# Fitting an antibody Fv to ribose-5-phosphate isomerase

The surface this antibody covers on an archaeal ribose-5-phosphate isomerase is a patch of strands and loops rich in phenylalanine. Helices flank it, one offering an isoleucine and another a cluster of lysines.

Target sequence: MEKEVSTIFLASDHAGFALKEKIKDYLILKGYTIFDFGPFKFNKDDDYSDYAFNVAEKVVKSKDCLGVLICGSAAGMCIAANKVSGARAIAAYDSCISKLAREYNNANILCLSSRFISEDKNKKILDAFLKARFSNAERHKRRINKIEVYEKKHG

Starting Fv: VH: QVQLQQSGAELVRAGSSVKMSCKASGYTFTRYDINWVKQRPGQGLEWIGYINPYYGTTSYNEKFKGKTTLTVDRSSSTAYMQLRSLTSEDAAVYFCARPFQPPWSSPGFDLGSWGQGTTLTVSS VL: DIQMTQTTSSLSASLGDRVTISCRASQDIDLRLNWYQQKPDGTVKLLIYYDNNLHSGVPSRFSGSGSGTDYSLTISNLEHEDIATYFCQQGRSSPYTFGGGTKLEIK

Here is the predicted structure of the unmutated complex.
């Protein structure tokens, strides 16, 4: 039986900082274990890629965990996280996409937009991501394996 | 400016009890656990336990249950550790320490701020 | 209880050297590993949390790495102020045990 994910690795850049703090409180109330990798105070000069690499590397090394990254558009976090071998990040603007990314693509990192998506909608996107499970369908496993093989050859 | 100021050195007779303090400043006292750590001379560090200052709840290393009692006084932002039935094995430096993140943002063991230590000497 | 082993109890190195201190857990701790520095005067500081994250104010010459049961702290470009004892600590399960420490001296 596949176990429910209980651990979340969390980070943002300056644009996502205020939302990150609210998402952290929300996830704690929902009973998740949170590892927050920063920032711990606002820093307008920080670089989103540093946070994305840090979280993505921990996600791919850890068991029973998912990553949540927050920046202005979510695009930068998603691009950077996907450079880490084994990371499967998705920038999601609605809950249907975030659910399907888990179910079909075994996405392990969700990227949220603080600039374009409200706090309440981001919470719905997040809930859908966390509640969904990878389907384990053979066609989805095959397609994911092609990505993993490519990463090994070019990593 | 997180500071943990510990009480001064203690010289106490074997068989008796001692209570040492850890006064916190520079942050909201009730938001962070206070951990206690033992270091015997020339030896490593031993985690004793923590207390949640908001709820008063404790978690102890089993080795120290019965030996130690952790308490807080919220009005003075002070944590206390009492050691009972002292023996020569209790002679050590005792540190209080606070994680740099709140306990519900997991886990309360990444101890970012440490007190200066309280030296306990046990006389026969 | 999870036992933390630092097999090297003391190390001697020269200024500017690169040293690596090892720490092994008795079971998988899933990156939940911290490093602490204790100066000769007894003061203790957090260096690294959750395997490889530098705590605020820690110089970048310190780095952590590892996975599963095997972890290490690397100090590059060794400076005189790095004379200290280094402890690892696991945060996977209570009691949150420390390694025995590795004392670093500059020759």
């Amino acid at each position: 039986m596949e176990k429910e994910v209980s651990t979340i690795f969390l980070a943002s850049d300056h644009a996502g900082f205020a939302l990150k703090e609210k998402i952290k409180d929300y996830l704690i109330l929902k009973g998740y274990t949170i590892f927050d990798f920063g920032p711990f105070k606002f820093n307008k000069d920080d670089d989103y890629s540093d946070y994305a690499f840090n979280v993505a590397e921990k996600v791919v090394k850890s068991k029973d965990c998912l990553g949540v990254l927050i920046c202005g558009s979510a695009a930068g976090m998603c691009i950077a996280a996907n450079k880490v071998s084994g990371a499967r990040a998705i920038a999601a603007y609605d809950s249907c996409i975030s659910k399907l990314a888990r179910e079909y693509n075994n996405a392990n990192i969700l990227c949220l937009s603080s600039r374009f998506i409200s706090e309440d909608k981001n919470k719905k996107i997040l809930d859908a991501f966390l509640k969904a499970r990878f389907s384990n369908a053979e066609r989805h496993k095959r397609r994911i394996n092609k990505i993993e093989v490519y990463e090994k050859k070019h990593g | 400016q997180v500071q943990l100021q510990q009480s001064g050195a203690e010289l106490v007779r074997a068989g008796s009890s001692v209570k040492m303090s850890c006064k916190a400043s520079g942050y909201t006292f009730t938001r962070y656990d206070i951990n206690w750590v033992k270091q015997r001379p020339g030896q490593g560090l031993e985690w004793i336990g923590y207390i949640n200052p908001y709820y008063g709840t404790t978690s102890y290393n089993e080795k120290f249950k019965g030996k130690t009692t952790l308490t807080v006084d919220r009005s003075s932002s002070t944590a206390y550790m009492q050691l009972r039935s002292l023996t020569s094995e209790d002679a050590a430096v005792y540190f209080c320490a606070r994680p740099f993140q709140p306990p519900w943002s997991s886990p309360g063991f990444d101890l970012g701020s440490w007190g200066q230590g309280t030296t306990l000497t046990v006389s026969s | 209880d999870i036992q933390m082993t630092q097999t090297t109890s003391s190390l001697s190195a020269s200024l500017g050297d690169r040293v690596t201190i090892s720490c092994r857990a008795s079971q998988d701790i899933d990156l939940r590993l911290n490093w602490y520095q204790q100066k000769p005067d007894g003061t203790v500081k957090l260096l690294i949390y959750y395997d490889n994250n530098l705590h605020s104010g820690v110089p970048s010459r310190f780095s952590g790495s590892g996975s599963g049961t095997d972890y290490s702290l690397t100090i590059s470009n060794l400076e005189h102020e790095d004379i200290a004892t280094y402890f690892c600590q696991q945060g996977r399960s209570s009691p949150y045990t420390f390694g025995g420490g590795t004392k670093l001296e500059i020759k």

Every structure and binding effect described here is computed, and none is measured. Binder residues are marked HC (heavy chain) or LC (light chain) and numbered sequentially along each chain; unmarked residues belong to the target.

## HC P107T and LC R32Q

Would you expect HC P107T with LC R32Q to destabilise the complex? Yes, it is predicted to be far less stable than the starting complex. HC Pro107 in CDR-H3 and LC Arg32 in CDR-L1 both rest against target Phe35. The variant cannot be placed reliably on the target, so we have no new contacts to read and cannot divide the blame. The starting design remains the incumbent, our best so far.

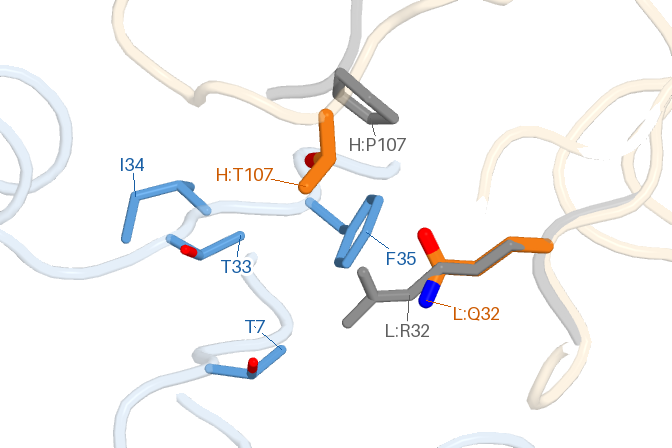
HC P107T and LC R32Q near target Thr33, Ile34 and Phe35, with old side chains gray, new ones orange and target residues blue. Only one of the repeated predictions is pictured each time, with dashes for its possible hydrogen bonds; a bond that most other predictions lack is treated as absent in the text.

## LC Y50M

After LC Y50M, does the antibody bind more or less avidly? More avidly, the prediction says. In CDR-L2, LC Tyr50 lies against Phe9, Phe35, Phe37 and Lys58. Methionine keeps the phenylalanine contacts while its backbone hydrogen-bonds to Lys58, and the LC Gly66 backbone gains a bond to Lys61. A flexible, nonpolar side chain may settle more comfortably among these rings. We carry it forward.

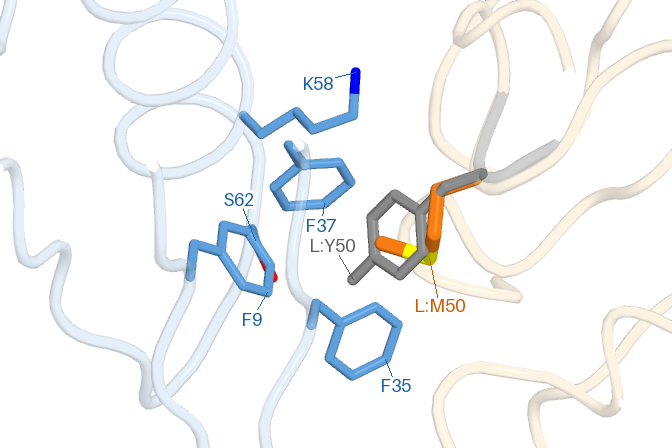
LC Y50M among target Phe9, Phe35, Phe37 and Lys58.

## HC F100L and HC S106G

Would you keep a variant with HC F100L and HC S106G, both in CDR-H3, or drop it? Drop it; predicted binding suffers. HC Phe100 sits against Phe40, whereas leucine finds no lasting partner. HC Ser106 only grazes Phe35, and glycine instead pairs its backbone with that of Ile34. HC Ser105 also gains a hydrogen bond to Lys24, and HC Phe109 meets Phe35. The lost aromatic contact may outweigh these gains, though the pair cannot prove it.

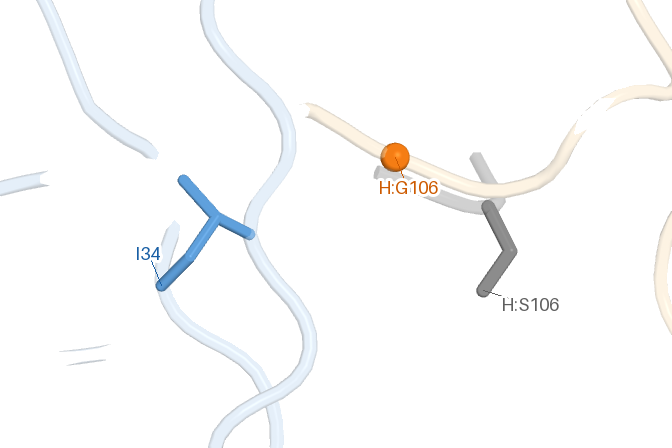
HC S106G beside target Ile34, with the old binder laid onto the new pose.

## LC D30S

Would LC D30S bind any differently from the incumbent? Yes, more weakly, as modelled. LC Asp30 in CDR-L1 nestles against Ser62, hydrogen-bonding to it and to the Lys63 backbone. Serine merely brushes Ser62, and the salt bridge from LC Asp28 to Lys63 disappears too. Aspartate probably holds this loop against the lysine-rich edge.

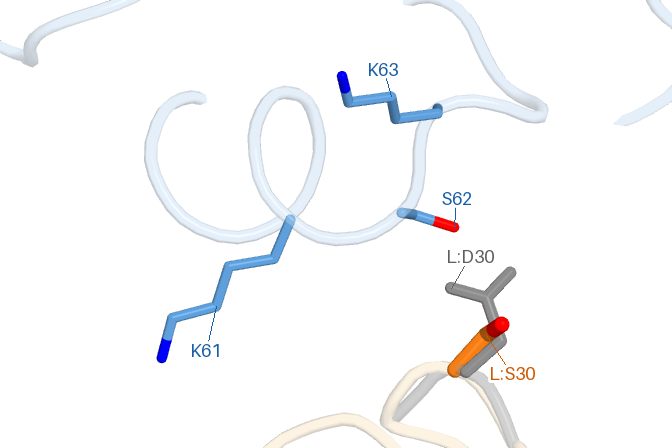
LC D30S near target Lys61, Ser62 and Lys63.

## HC F100Y and LC L31Q

Do HC F100Y and LC L31Q confer improved recognition? No, predicted recognition worsens sharply. Tyrosine at HC 100 hardly reaches Phe40. In CDR-L1, glutamine preserves the leucine's packing against Lys58 and Lys61 and adds a hydrogen bond to the Lys58 backbone, while LC Arg32 gains one to Thr7. Both mutations add polarity, and the new bonds may not repay the cost of shedding water.

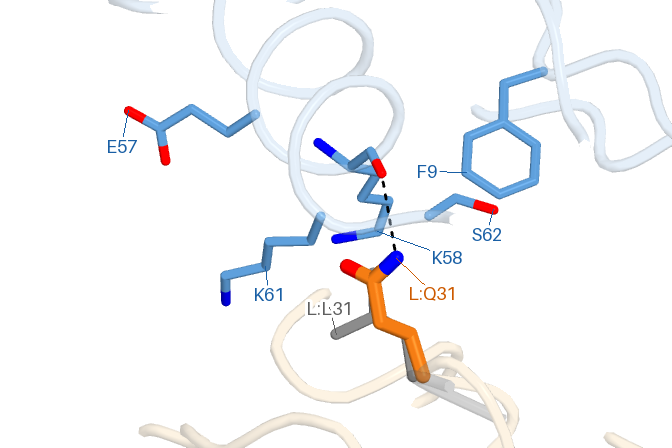
LC L31Q beside target Lys58, Lys61 and Ser62.

## LC R32K

Should we expect LC R32K to destabilise the complex? Yes, computed stability falls a long way. Lysine retains both the charge and the contact with Phe35, although the bond from LC Gly66 to Lys61 goes. The contacts hardly explain so large a drop. Perhaps arginine's flat guanidinium group suits an aromatic face better than lysine's compact tip.

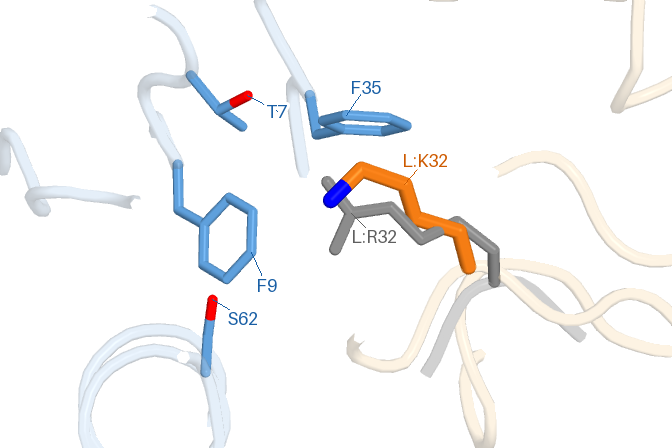
LC R32K with target Thr7, Phe9, Phe35 and Ser62.

## HC P103H and HC W104G

With HC P103H and HC W104G in CDR-H3, is binding more or less avid? More avid, by prediction. Proline has no stable contact, and histidine just skims Ile28. Tryptophan leans on Ile28, whereas glycine only grazes Ile28, Tyr32 and Ile34. These contacts do not explain the gain; replacing a rigid residue and a bulky one may let the loop settle differently. Both mutations join the incumbent.

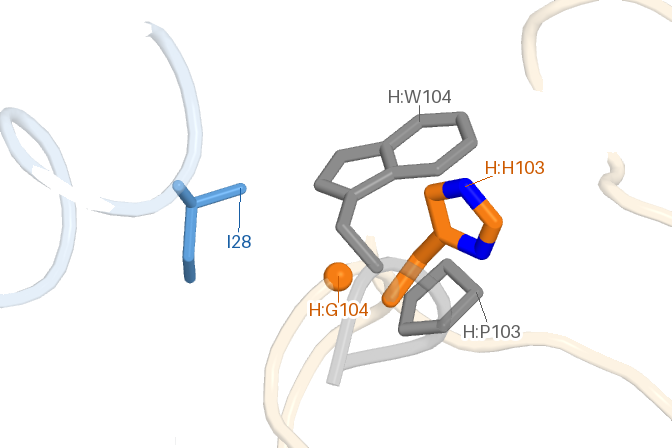
HC P103H and HC W104G near target Ile28.

## HC S106A

Is HC S106A one to keep or to drop? Either would do; predicted binding is about the same. In the incumbent, HC Ser106 now pairs backbone to backbone with Ile34 and rests on Phe35. Alanine does both, suggesting that the hydroxyl contributes little here. Serine stays.

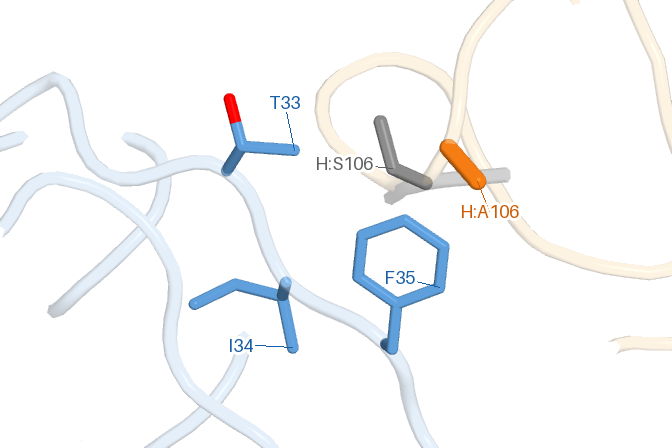
HC S106A alongside target Thr33, Ile34 and Phe35.

## LC N53Y

Would LC N53Y leave the antibody binding any differently? Yes, it is expected to bind far more weakly. LC Asn53 in CDR-L2 contacts Phe37 and hydrogen-bonds to Asn54. Tyrosine packs against both, but bonds to the Phe37 backbone instead. The small amide's partnership with Asn54 seems more valuable than added bulk.

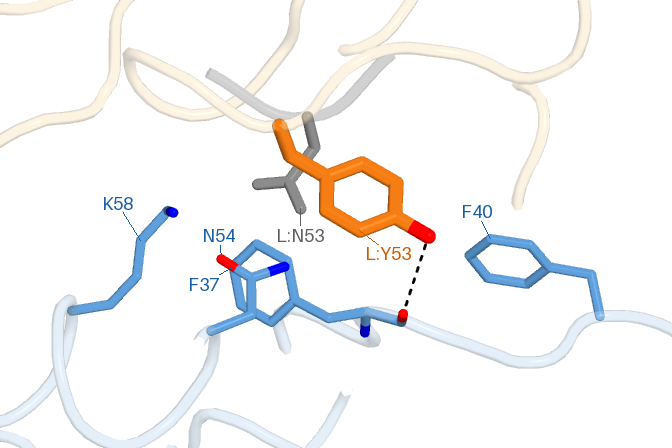
LC N53Y near target Phe37, Phe40, Asn54 and Lys58.

## HC P102I

Does HC P102I improve recognition of the target? Yes, modelled recognition improves. HC Pro102 in CDR-H3 has no consistent partner, but isoleucine lies against Ile28. Next door, HC His103 now hydrogen-bonds to the Ile34 backbone and takes over packing on Phe35 from HC Ser106. The benefit plausibly comes from both the hydrophobic contact and the rearranged loop. This variant becomes the incumbent.

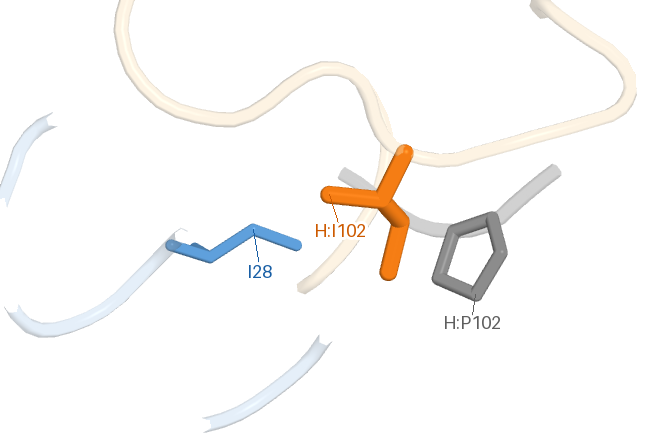
HC P102I beside target Ile28.

## HC S106G and LC Y49V

Would you expect HC S106G with LC Y49V to loosen the complex? Yes, it is predicted to be less stable. HC Ser106 now sits against Thr33, while glycine only skims that strand. The framework residue LC Tyr49 covers Phe37, a contact that valine fails to hold, and LC Arg32 slips off Phe35. Thinner packing is a likely cause, but either mutation could be responsible.

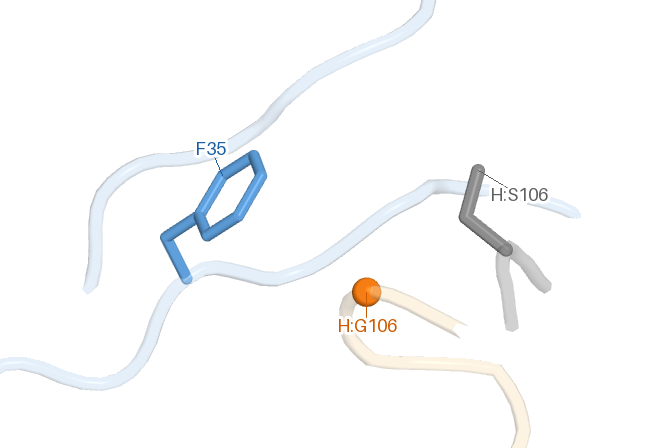
HC S106G near target Phe35, with the old binder superimposed on the new pose.

## HC F100L

After HC F100L alone, does the antibody bind more or less avidly? Less avidly, the calculation suggests. Leucine scarcely reaches Phe40, and HC His103 loses its hold on Ile34 and Phe35. Contacts appear elsewhere, from HC Ser106 to Phe35 and LC Met50 to Lys58, with a salt bridge from LC Asp51 to Lys61, but they do not compensate. The phenylalanine ring may both grip Phe40 and position CDR-H3.

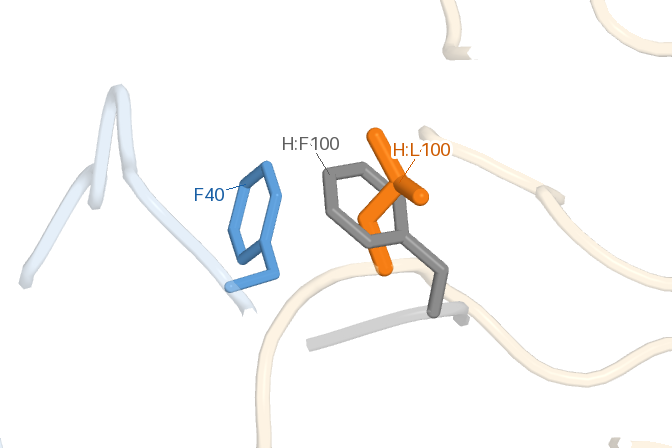
HC F100L beside target Phe40.

## LC R32V and LC Y49Q

Would you keep LC R32V with LC Y49Q, or drop it? Drop it; predicted binding suffers badly. Valine still meets Phe35 but lacks the hydrogen bond that LC Arg32 now makes to Ser62, and glutamine gives up the tyrosine's contact with Phe37. Although LC Asp51 gains a salt bridge to Lys61, HC Ser105 and HC Ser106 let go of Gly31, Tyr32 and Thr33. The disturbance appears to spread across both chains.

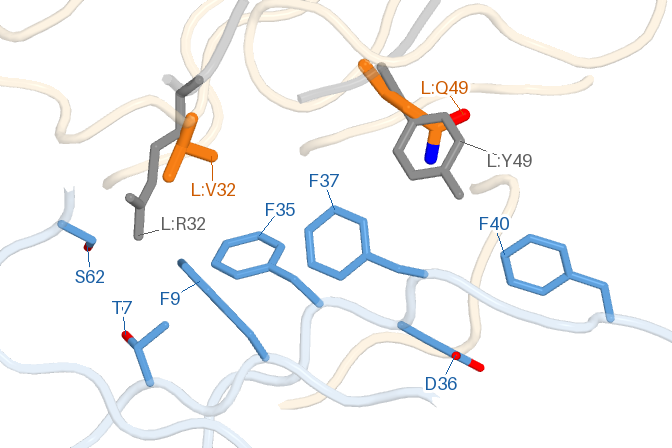
LC R32V and LC Y49Q with target Phe35, Phe37 and Ser62.

## LC N53F

Would LC N53F bind any differently from the incumbent? Yes, weaker binding is predicted. Phenylalanine presses against Phe37, Asn54 and Lys58 but cannot make the asparagine's hydrogen bond to Asn54. Extra CDR-L1 packing on Ser62 and Lys63 and a salt bridge from LC Asp51 to Lys58 do not rescue it. As with tyrosine, a ring seems a poor trade for that bond.

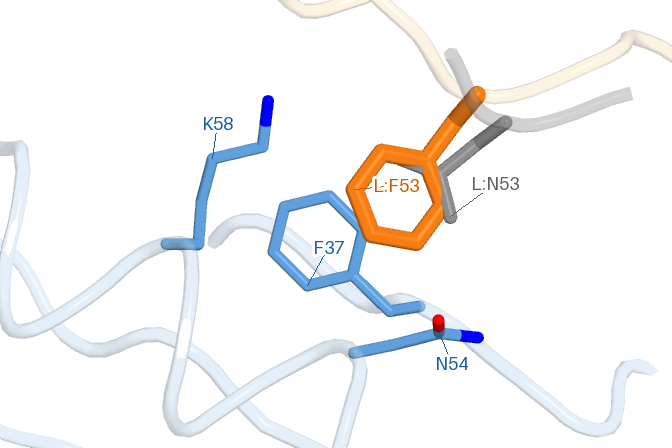
LC N53F among target Phe37, Asn54 and Lys58.

## LC Y49L and LC M50S

Do LC Y49L and LC M50S confer better recognition? No, computed recognition is much worse. LC Tyr49 covers Phe37, and LC Met50 touches Phe9, Phe35 and Phe37. The variant yields no trustworthy arrangement on the target, so we can only suspect that smaller side chains leave these rings poorly covered.

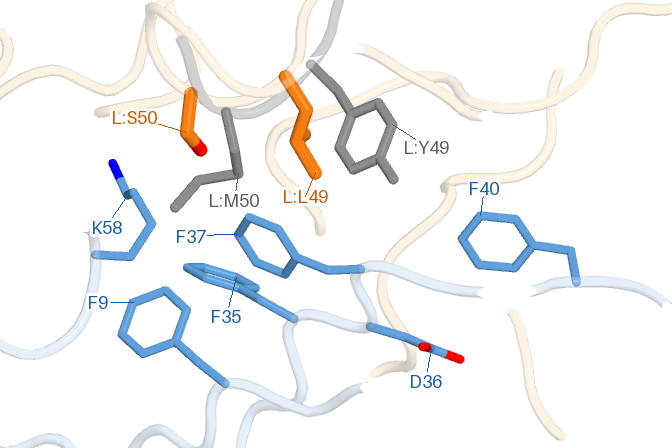
LC Y49L and LC M50S near target Phe9, Phe35 and Phe37.

## What this target wants from a binder

The best design combines LC Y50M with HC P102I, HC P103H and HC W104G. It is predicted to bind far better than the start, through a confidently modelled interface.

Final Fv: VH: QVQLQQSGAELVRAGSSVKMSCKASGYTFTRYDINWVKQRPGQGLEWIGYINPYYGTTSYNEKFKGKTTLTVDRSSSTAYMQLRSLTSEDAAVYFCARPFQIHGSSPGFDLGSWGQGTTLTVSS VL: DIQMTQTTSSLSASLGDRVTISCRASQDIDLRLNWYQQKPDGTVKLLIYMDNNLHSGVPSRFSGSGSGTDYSLTISNLEHEDIATYFCQQGRSSPYTFGGGTKLEIK

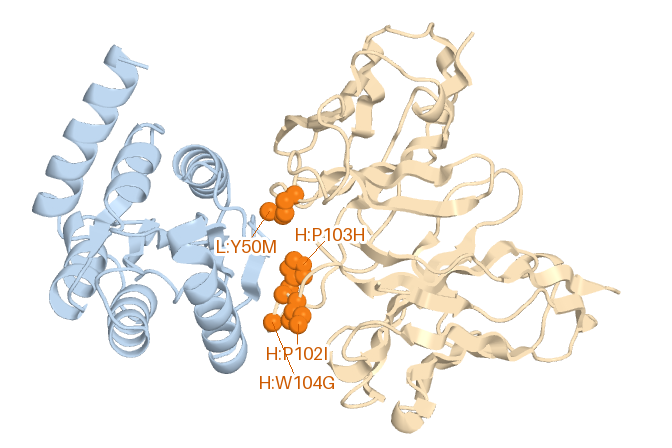
The whole final complex, with the target pale blue, the binder pale orange and side chains that differ from the start as orange spheres.

Over the aromatic centre, the predictions favour phenylalanine at HC 100 against Phe40, flexible methionine at LC 50 among Phe9, Phe35 and Phe37, and arginine at LC 32 against Phe35. LC Tyr49 on Phe37 also looks worth keeping, though it is never changed alone.

In CDR-H3, they favour a hydrophobic HC Ile102 against Ile28, and a loop that lets HC His103 and HC Ser105 hydrogen-bond to the target backbone between Gly31 and Ile34.

At the rim, the favoured design pairs LC Asp28 and LC Asp30 with the Ser62–Lys63 loop, LC Asn52 with Lys58, LC Asn53 with Asn54 and HC Arg31 with Asp25, while LC Leu31 lies along Lys58 and Lys61.

The predictions argue against leucine at HC 100, lysine at LC 32, serine at LC 30, aromatic rings at LC 53, and shrinking LC 49 and LC 50 together. On this surface, even a conservative swap can be costly, and new contacts often fail to repay the loss of a well-placed one.